The target is an (S)-ureidoglycine aminohydrolase cupin domain-containing protein from Pseudomonadota.

Target sequence: MSQIKIEHNPSEERLQELGVSGWEIWEKEVSKFPIDFDETECAYVLDGEILVTPAGGEPVRILPGDLVVFPAGLDSQWEVVKPLRKHYSYDFPDGI

Starting nanobody, numbered sequentially along the chain: QVQLVESGGGLVQAGDSLRVSCAGSGFFSRLRLMGWFRQAPGKEREFVASISRSGKTNYADSVRGRFTISRDNAESMMYLQMNSLKPEDTAVYYCAAADIYTSLYDNPELYDYWGQGTQVTVSS

Structure prediction before any mutation:
Amino acid sequence: MSQIKIEHNPSEERLQELGVSGWEIWEKEVSKFPIDFDETECAYVLDGEILVTPAGGEPVRILPGDLVVFPAGLDSQWEVVKPLRKHYSYDFPDGI
Amino acid sequence: QVQLVESGGGLVQAGDSLRVSCAGSGFFSRLRLMGWFRQAPGKEREFVASISRSGKTNYADSVRGRFTISRDNAESMMYLQMNSLKPEDTAVYYCAAADIYTSLYDNPELYDYWGQGTQVTVSS
Repeated sequence: MSQIKIEHNPSEERLQELGVSGWEIWEKEVSKFPIDFDETECAYVLDGEILVTPAGGEPVRILPGDLVVFPAGLDSQWEVVKPLRKHYSYDFPDGI
Repeated sequence: QVQLVESGGGLVQAGDSLRVSCAGSGFFSRLRLMGWFRQAPGKEREFVASISRSGKTNYADSVRGRFTISRDNAESMMYLQMNSLKPEDTAVYYCAAADIYTSLYDNPELYDYWGQGTQVTVSS
């Protein structure tokens, strides 16, 4: 089972190399819901706070400045603790 | 930036078929979940059908076997084929989409984009 990967506060240069500013934006209010990933997503959190709990696993806290990989095959429960704003992409460069 | 526009609604008689369409603009192929909801006067909006980007479908019990949802990612279209229509199917039909896939496909709060609706009226 692939795990959630988090890189905390990557440099501006790294974000530019990955093209994060060109990725779509997703926003979500305080709420709880499941997300099931059939494709790998990379996200960069701009604002907010979430707890993501993999099925059978422990909650992972994700905060602004986190560059996160949600692997294909991940079934998860999301809790948006503070209103979320994040970049995301399903077509991102290798090496994350 | 995703915009959804429904079309194809109208007045039909019970037992007729009707196909409603949802045209998308923007990043349609990135939408992991799309669906149809409907709302009759004085009632809450209810789930009708959903389809994932890969084509996995779900239906409300009231329409299962009569309605078929499909999507064409290349043409940025989603469709709802409605067969054996009943007066109870009378409603405004809304297309909706989400950037994520979720098992709560029948929860309208998880859909990010909405059309303005198309009226379907089924007379007895």

All structures and binding effects here are model predictions, and experiments might show something different.

The first design combines I100F, L104E and E109D in CDR3, and predicted affinity rises. Phe100 lies against the target's Trp26, Phe33 and Ile35, as isoleucine did, and its larger ring may fill this hydrophobic patch better. Glu104 keeps leucine's contact with target Pro34 but loses Phe33, while Asp109 preserves a backbone hydrogen bond to target Lys28. The gain cannot be assigned to one substitution, and all three enter the baseline, the best design so far.

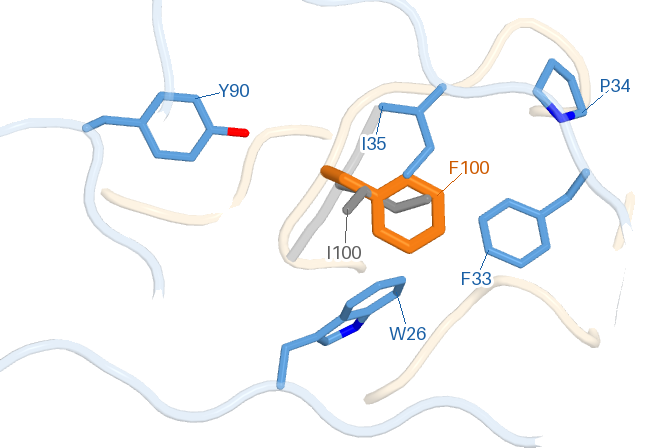
I100F beside target Trp26, Phe33, Pro34, Ile35 and Tyr90, with the old side chain gray, the new one orange and target residues blue. In every panel, a dashed line is a polar contact in that particular model; the text goes by what most predictions agree on, which may be fewer bonds.

D99P, also in CDR3, is predicted to improve binding greatly. Aspartate hydrogen-bonded to the target's Tyr88; proline gives up that bond and rests against both Trp26 and Tyr88. The binder's Arg30 also gains contact with target Tyr90. A nonpolar ring probably suits these aromatic neighbors better than a charge does, and it may stiffen the loop. Pro99 joins the baseline.

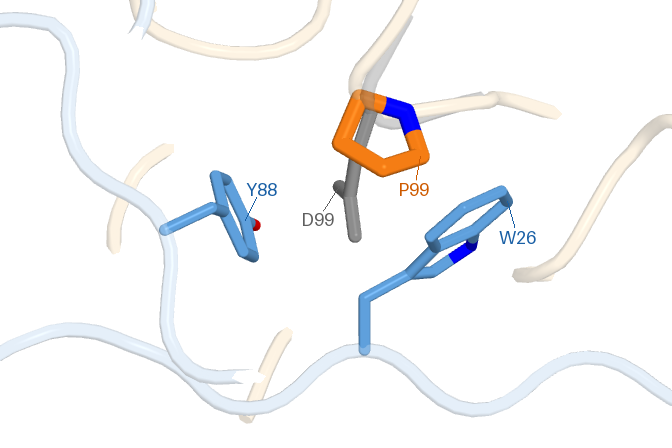
D99P with target Trp26 and Tyr88.

With R30S in CDR1, the modelled interface improves. Arginine lay against the target's Tyr90 and formed a salt bridge with Asp91, whereas serine touches Tyr88 and hydrogen-bonds to it. The backbone of the binder's Pro99 also gains a hydrogen bond to Tyr90. The smaller residue may let the loops settle more snugly, outweighing the lost charge pair. Ser30 is carried forward.

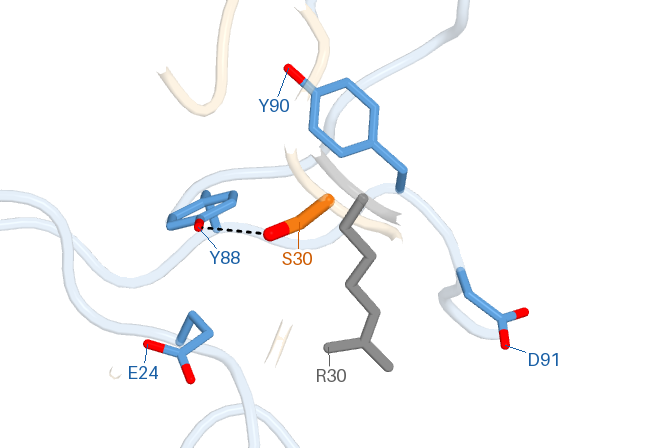
R30S with target Glu24, Tyr88, Tyr90 and Asp91.

Together, P99N, Y101E and S103Y in CDR3 make predicted affinity fall sharply. Asn99 still touches the target's Trp26 but loses Tyr88 and Tyr90. Glu101 keeps the backbone pairing with target Asp36, yet brings a negative charge close to Asp38. Tyr103 reaches further than serine, contacting target Pro34 and hydrogen-bonding to Asp36 and Gln77. Lost packing and charge repulsion could each outweigh those additions. The baseline stands.

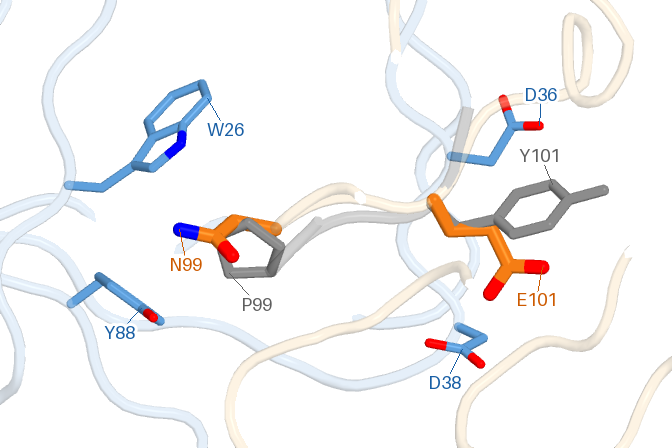
P99N and Y101E with target Trp26, Asp36, Asp38 and Tyr88.

E104L restores the original leucine and leaves predicted affinity essentially unchanged. Either side chain leans on the target's Pro34, suggesting that this contact needs only a few carbons and tolerates a charged tip. The baseline keeps Glu104.

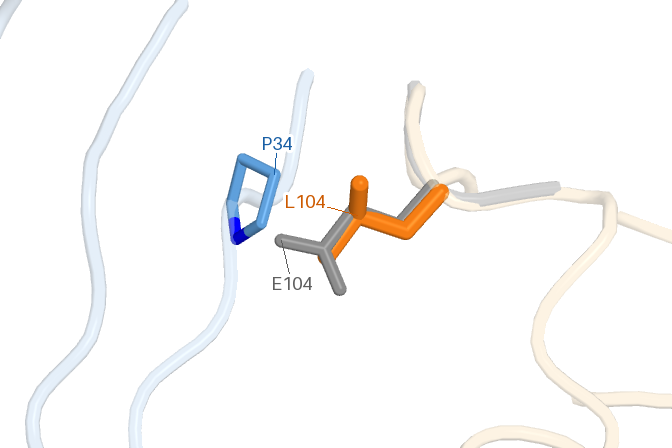
E104L with target Pro34.

The combination of F27K in CDR1 with L110V and D112I in CDR3 is strongly disfavored by the calculation. No reliable binding pose emerges, so the new contacts are unknown. In the baseline, Phe27 rests on the target's Glu24 and Leu110 on Phe33, while Asp112 packs and hydrogen-bonds with Trp26 and forms a salt bridge with Lys28. Isoleucine can make neither polar interaction, though any of the substitutions could be responsible. None is kept.

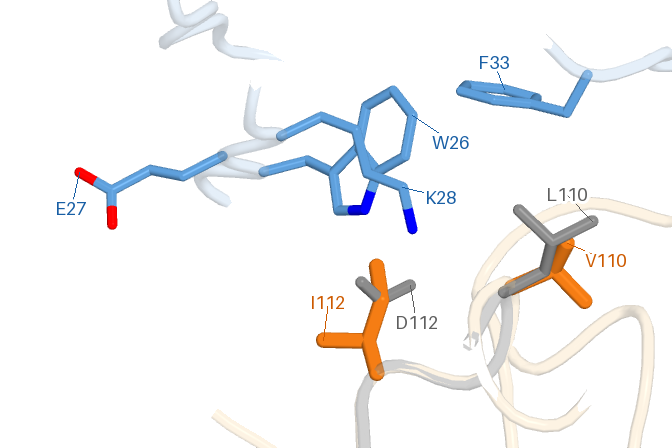
D112I and L110V, laid onto the earlier design's pose, with target Trp26, Glu27, Lys28 and Phe33.

R32F in CDR1 is predicted to destabilize the complex severely. Arginine forms a salt bridge with the target's Glu39 and lies against Tyr90. Phenylalanine touches both but offers the carboxylate no positive partner, which probably accounts for the loss. Arg32 stays.

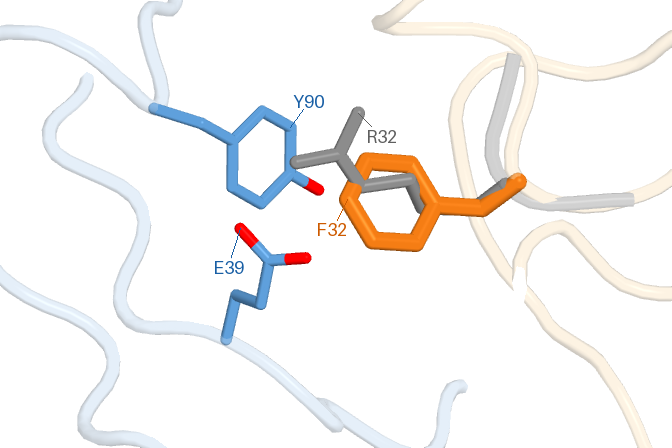
R32F with target Glu39 and Tyr90.

Y101F in CDR3 causes a large fall in predicted affinity. Only a hydroxyl is removed, and the backbone hydrogen bond to the backbone of target Asp36 survives. The contacts do not explain this result, and the baseline retains tyrosine.

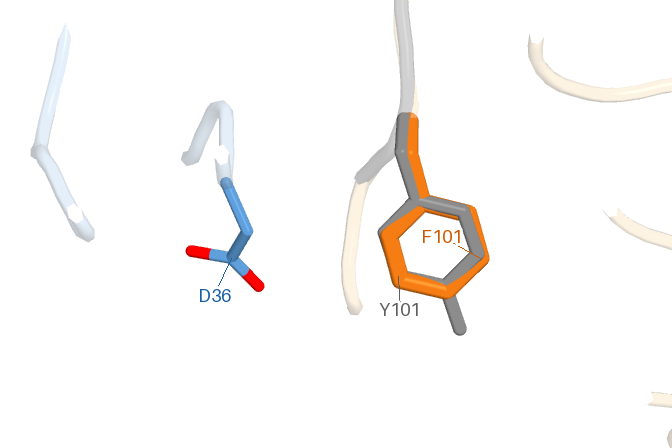
Y101F with target Asp36.

With P99R, the modelled interface deteriorates greatly. Arginine keeps the packing against target Trp26 and Tyr88, and adds a salt bridge to Glu24 and a hydrogen bond to Tyr88, while the binder's Tyr101 gains packing on Asp36. However, the backbone bond from position 99 to Tyr90 disappears, as does the salt bridge between binder Asp112 and target Lys28. Proline's compact, rigid shape seems to matter more than extra polar contacts, so it remains.

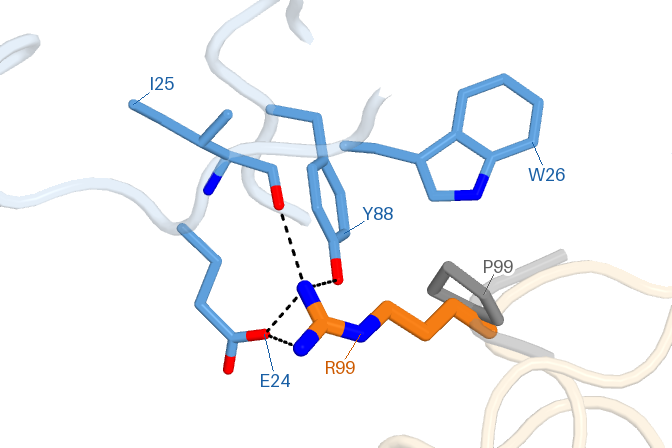
P99R with target Glu24, Ile25, Trp26 and Tyr88.

A design carrying R32K, F100P and Y105F is predicted to impair binding severely. Lys32 keeps arginine's contacts with target Glu39 and Tyr90 and adds a salt bridge to Asp38. Pro100 holds Trp26 and Ile35 but no longer reaches Phe33, and the binder's Pro99 loses its bond to Tyr90. Position 105 in CDR3 has no lasting target contact with either residue. Weaker hydrophobic packing may contribute, but this design cannot separate the effects and is set aside.

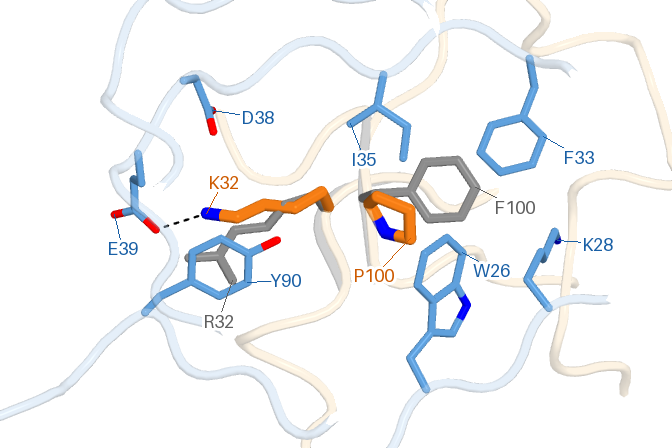
F100P and R32K with target Trp26, Lys28, Phe33, Ile35, Asp38, Glu39 and Tyr90.

Predicted affinity falls steeply with F27L, P99A and S103V. Leu27 still meets the target's Glu24, and Val103 packs against Pro34 and forms a backbone hydrogen bond to Asp36, both of which serine only grazed. Ala99, however, keeps only Tyr88, losing Trp26 and the bond to Tyr90. This fits the other replacements of Pro99, although the accompanying substitutions may share the cost. The baseline is unchanged.

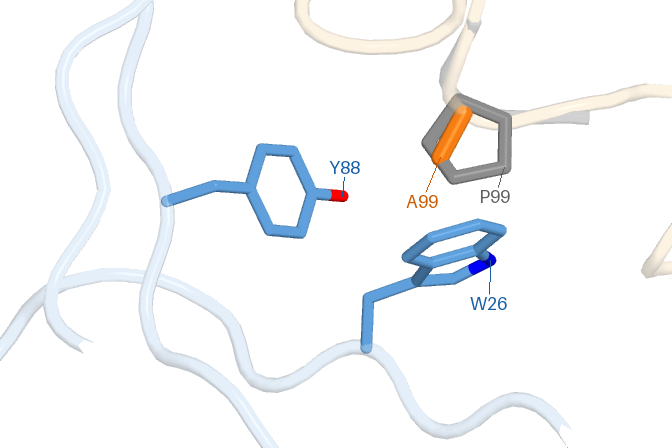
P99A with target Trp26 and Tyr88.

R32H, S103P and D112E together are disfavored by the calculation. His32 touches the target's Glu39 and Tyr90 without the salt bridge, and binder Pro99 again loses its bond to Tyr90. Pro103 settles against target Pro34 and Asp36, while Glu112 reproduces aspartate's interactions with Trp26 and Lys28. The missing charge at position 32 is a plausible cause, though it is not isolated here. None of the three is adopted.

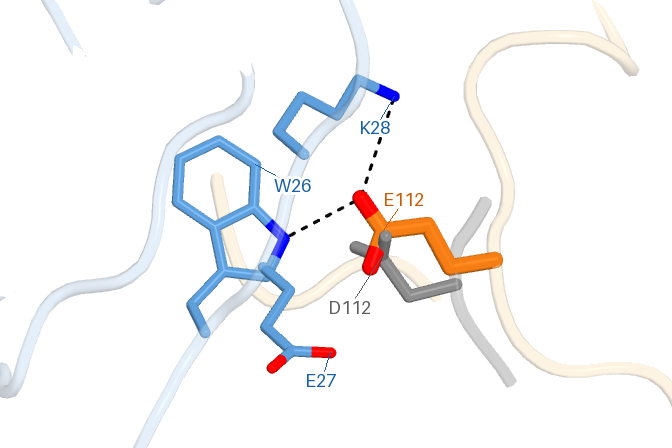
D112E with target Trp26, Glu27 and Lys28.

R32W is predicted to destabilize the complex greatly. Tryptophan spreads over the target's Asp38, Glu39 and Tyr90 and hydrogen-bonds to Tyr90, but the salt bridge is gone. As with phenylalanine, a neutral ring appears to be a poor exchange for arginine beside these acidic residues. Arg32 is retained.

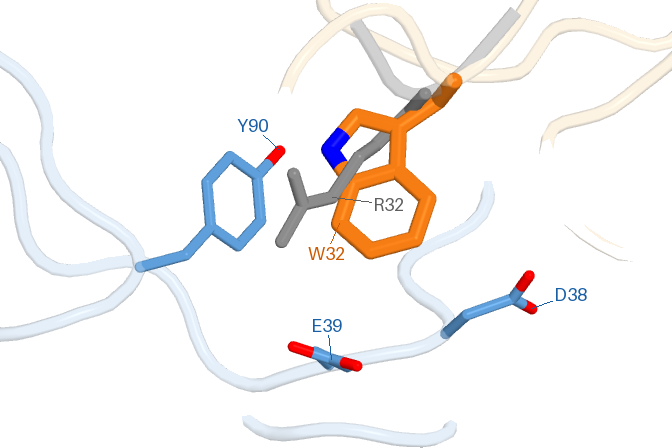
R32W with target Asp38, Glu39 and Tyr90.

F27Y makes no appreciable difference to predicted binding. Both rings rest on the target's Glu24, and the added hydroxyl finds no new partner on the target. The baseline keeps Phe27.

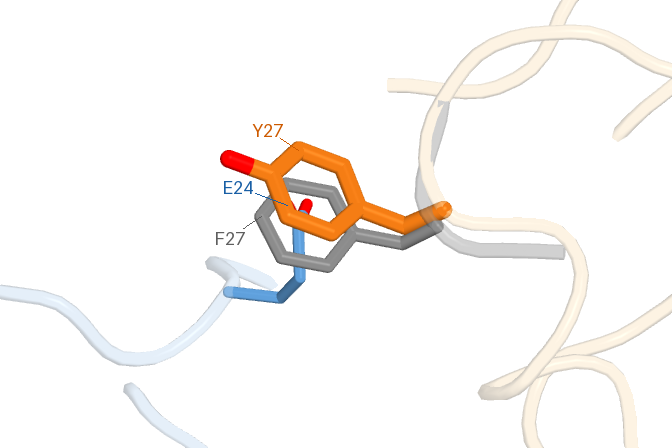
F27Y with target Glu24.

With F100P alone, predicted affinity falls. Proline again touches target Trp26 and Ile35 but misses Phe33, and the neighboring Pro99 loses its bond to Tyr90. The small ring probably underfills the patch and may shift the backbone. The drop is milder than when R32K and Y105F accompanied it, suggesting that one or both carried a further cost. Phe100 stays.

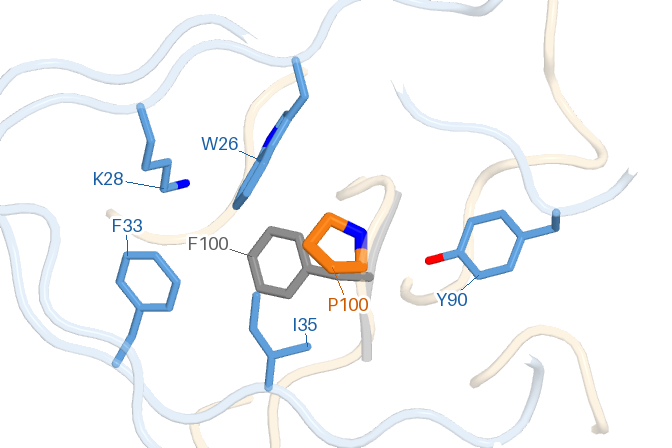
F100P with target Trp26, Lys28, Phe33, Ile35 and Tyr90.

L110I is predicted to impair binding. Isoleucine keeps leucine's contact with the target's Phe33 and even adds a backbone hydrogen bond to Lys28, so the contacts give no clear reason. Branching close to the backbone, a feature shared with the valine tried earlier, may fit poorly here. Leu110 is retained.

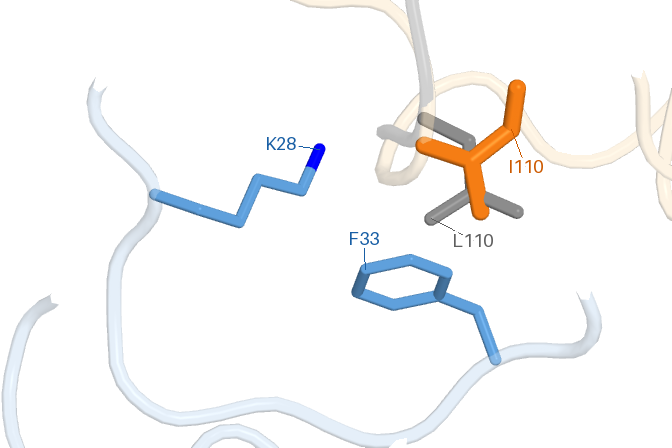
L110I with target Lys28 and Phe33.

The best design overall is the baseline carrying R30S, D99P, I100F, L104E and E109D. Its interface is modelled with confidence, and its predicted binding is far better than that of the starting nanobody.

Final sequence: QVQLVESGGGLVQAGDSLRVSCAGSGFFSSLRLMGWFRQAPGKEREFVASISRSGKTNYADSVRGRFTISRDNAESMMYLQMNSLKPEDTAVYYCAAAPFYTSEYDNPDLYDYWGQGTQVTVSS

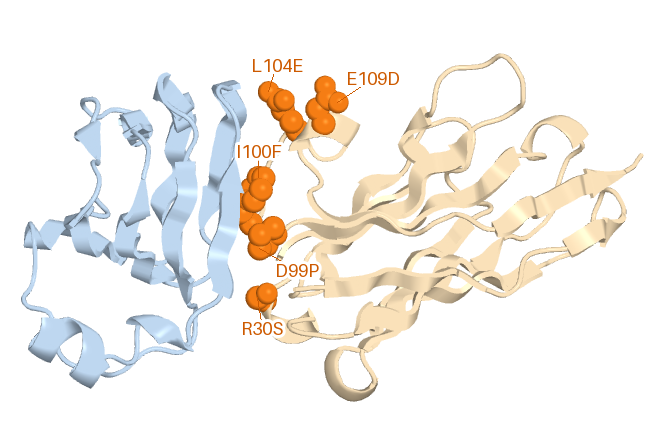
The whole final complex, with the target pale blue, the binder pale orange and the side chains that differ from the start as orange spheres.

The predictions favor a binder that covers the target's aromatic strand surface with well-fitted nonpolar side chains: proline at 99 against Trp26 and Tyr88, a large residue such as phenylalanine at 100 across Trp26, Phe33 and Ile35, and leucine at 110 on Phe33. A small serine at 30 supplies a hydrogen bond to Tyr88. Around this core, the favored design places Arg32 and Arg53 opposite target Glu39, and an acidic residue at 112 opposite Trp26 and Lys28. Binder Tyr101 and Thr102 hydrogen-bond to the target backbone at Asp36 and Pro34, respectively, and tyrosine is preferred at 101 for reasons that remain unclear.

Position 27 accepts phenylalanine or tyrosine, and position 104 glutamate or leucine. The calculations argue against replacing Pro99, proline at 100, neutral rings at 32, phenylalanine at 101 and isoleucine at 110, and less certainly against a negative charge near target Asp38. On this target, added contacts are often not enough to offset a predicted loss of fit or charge pairing.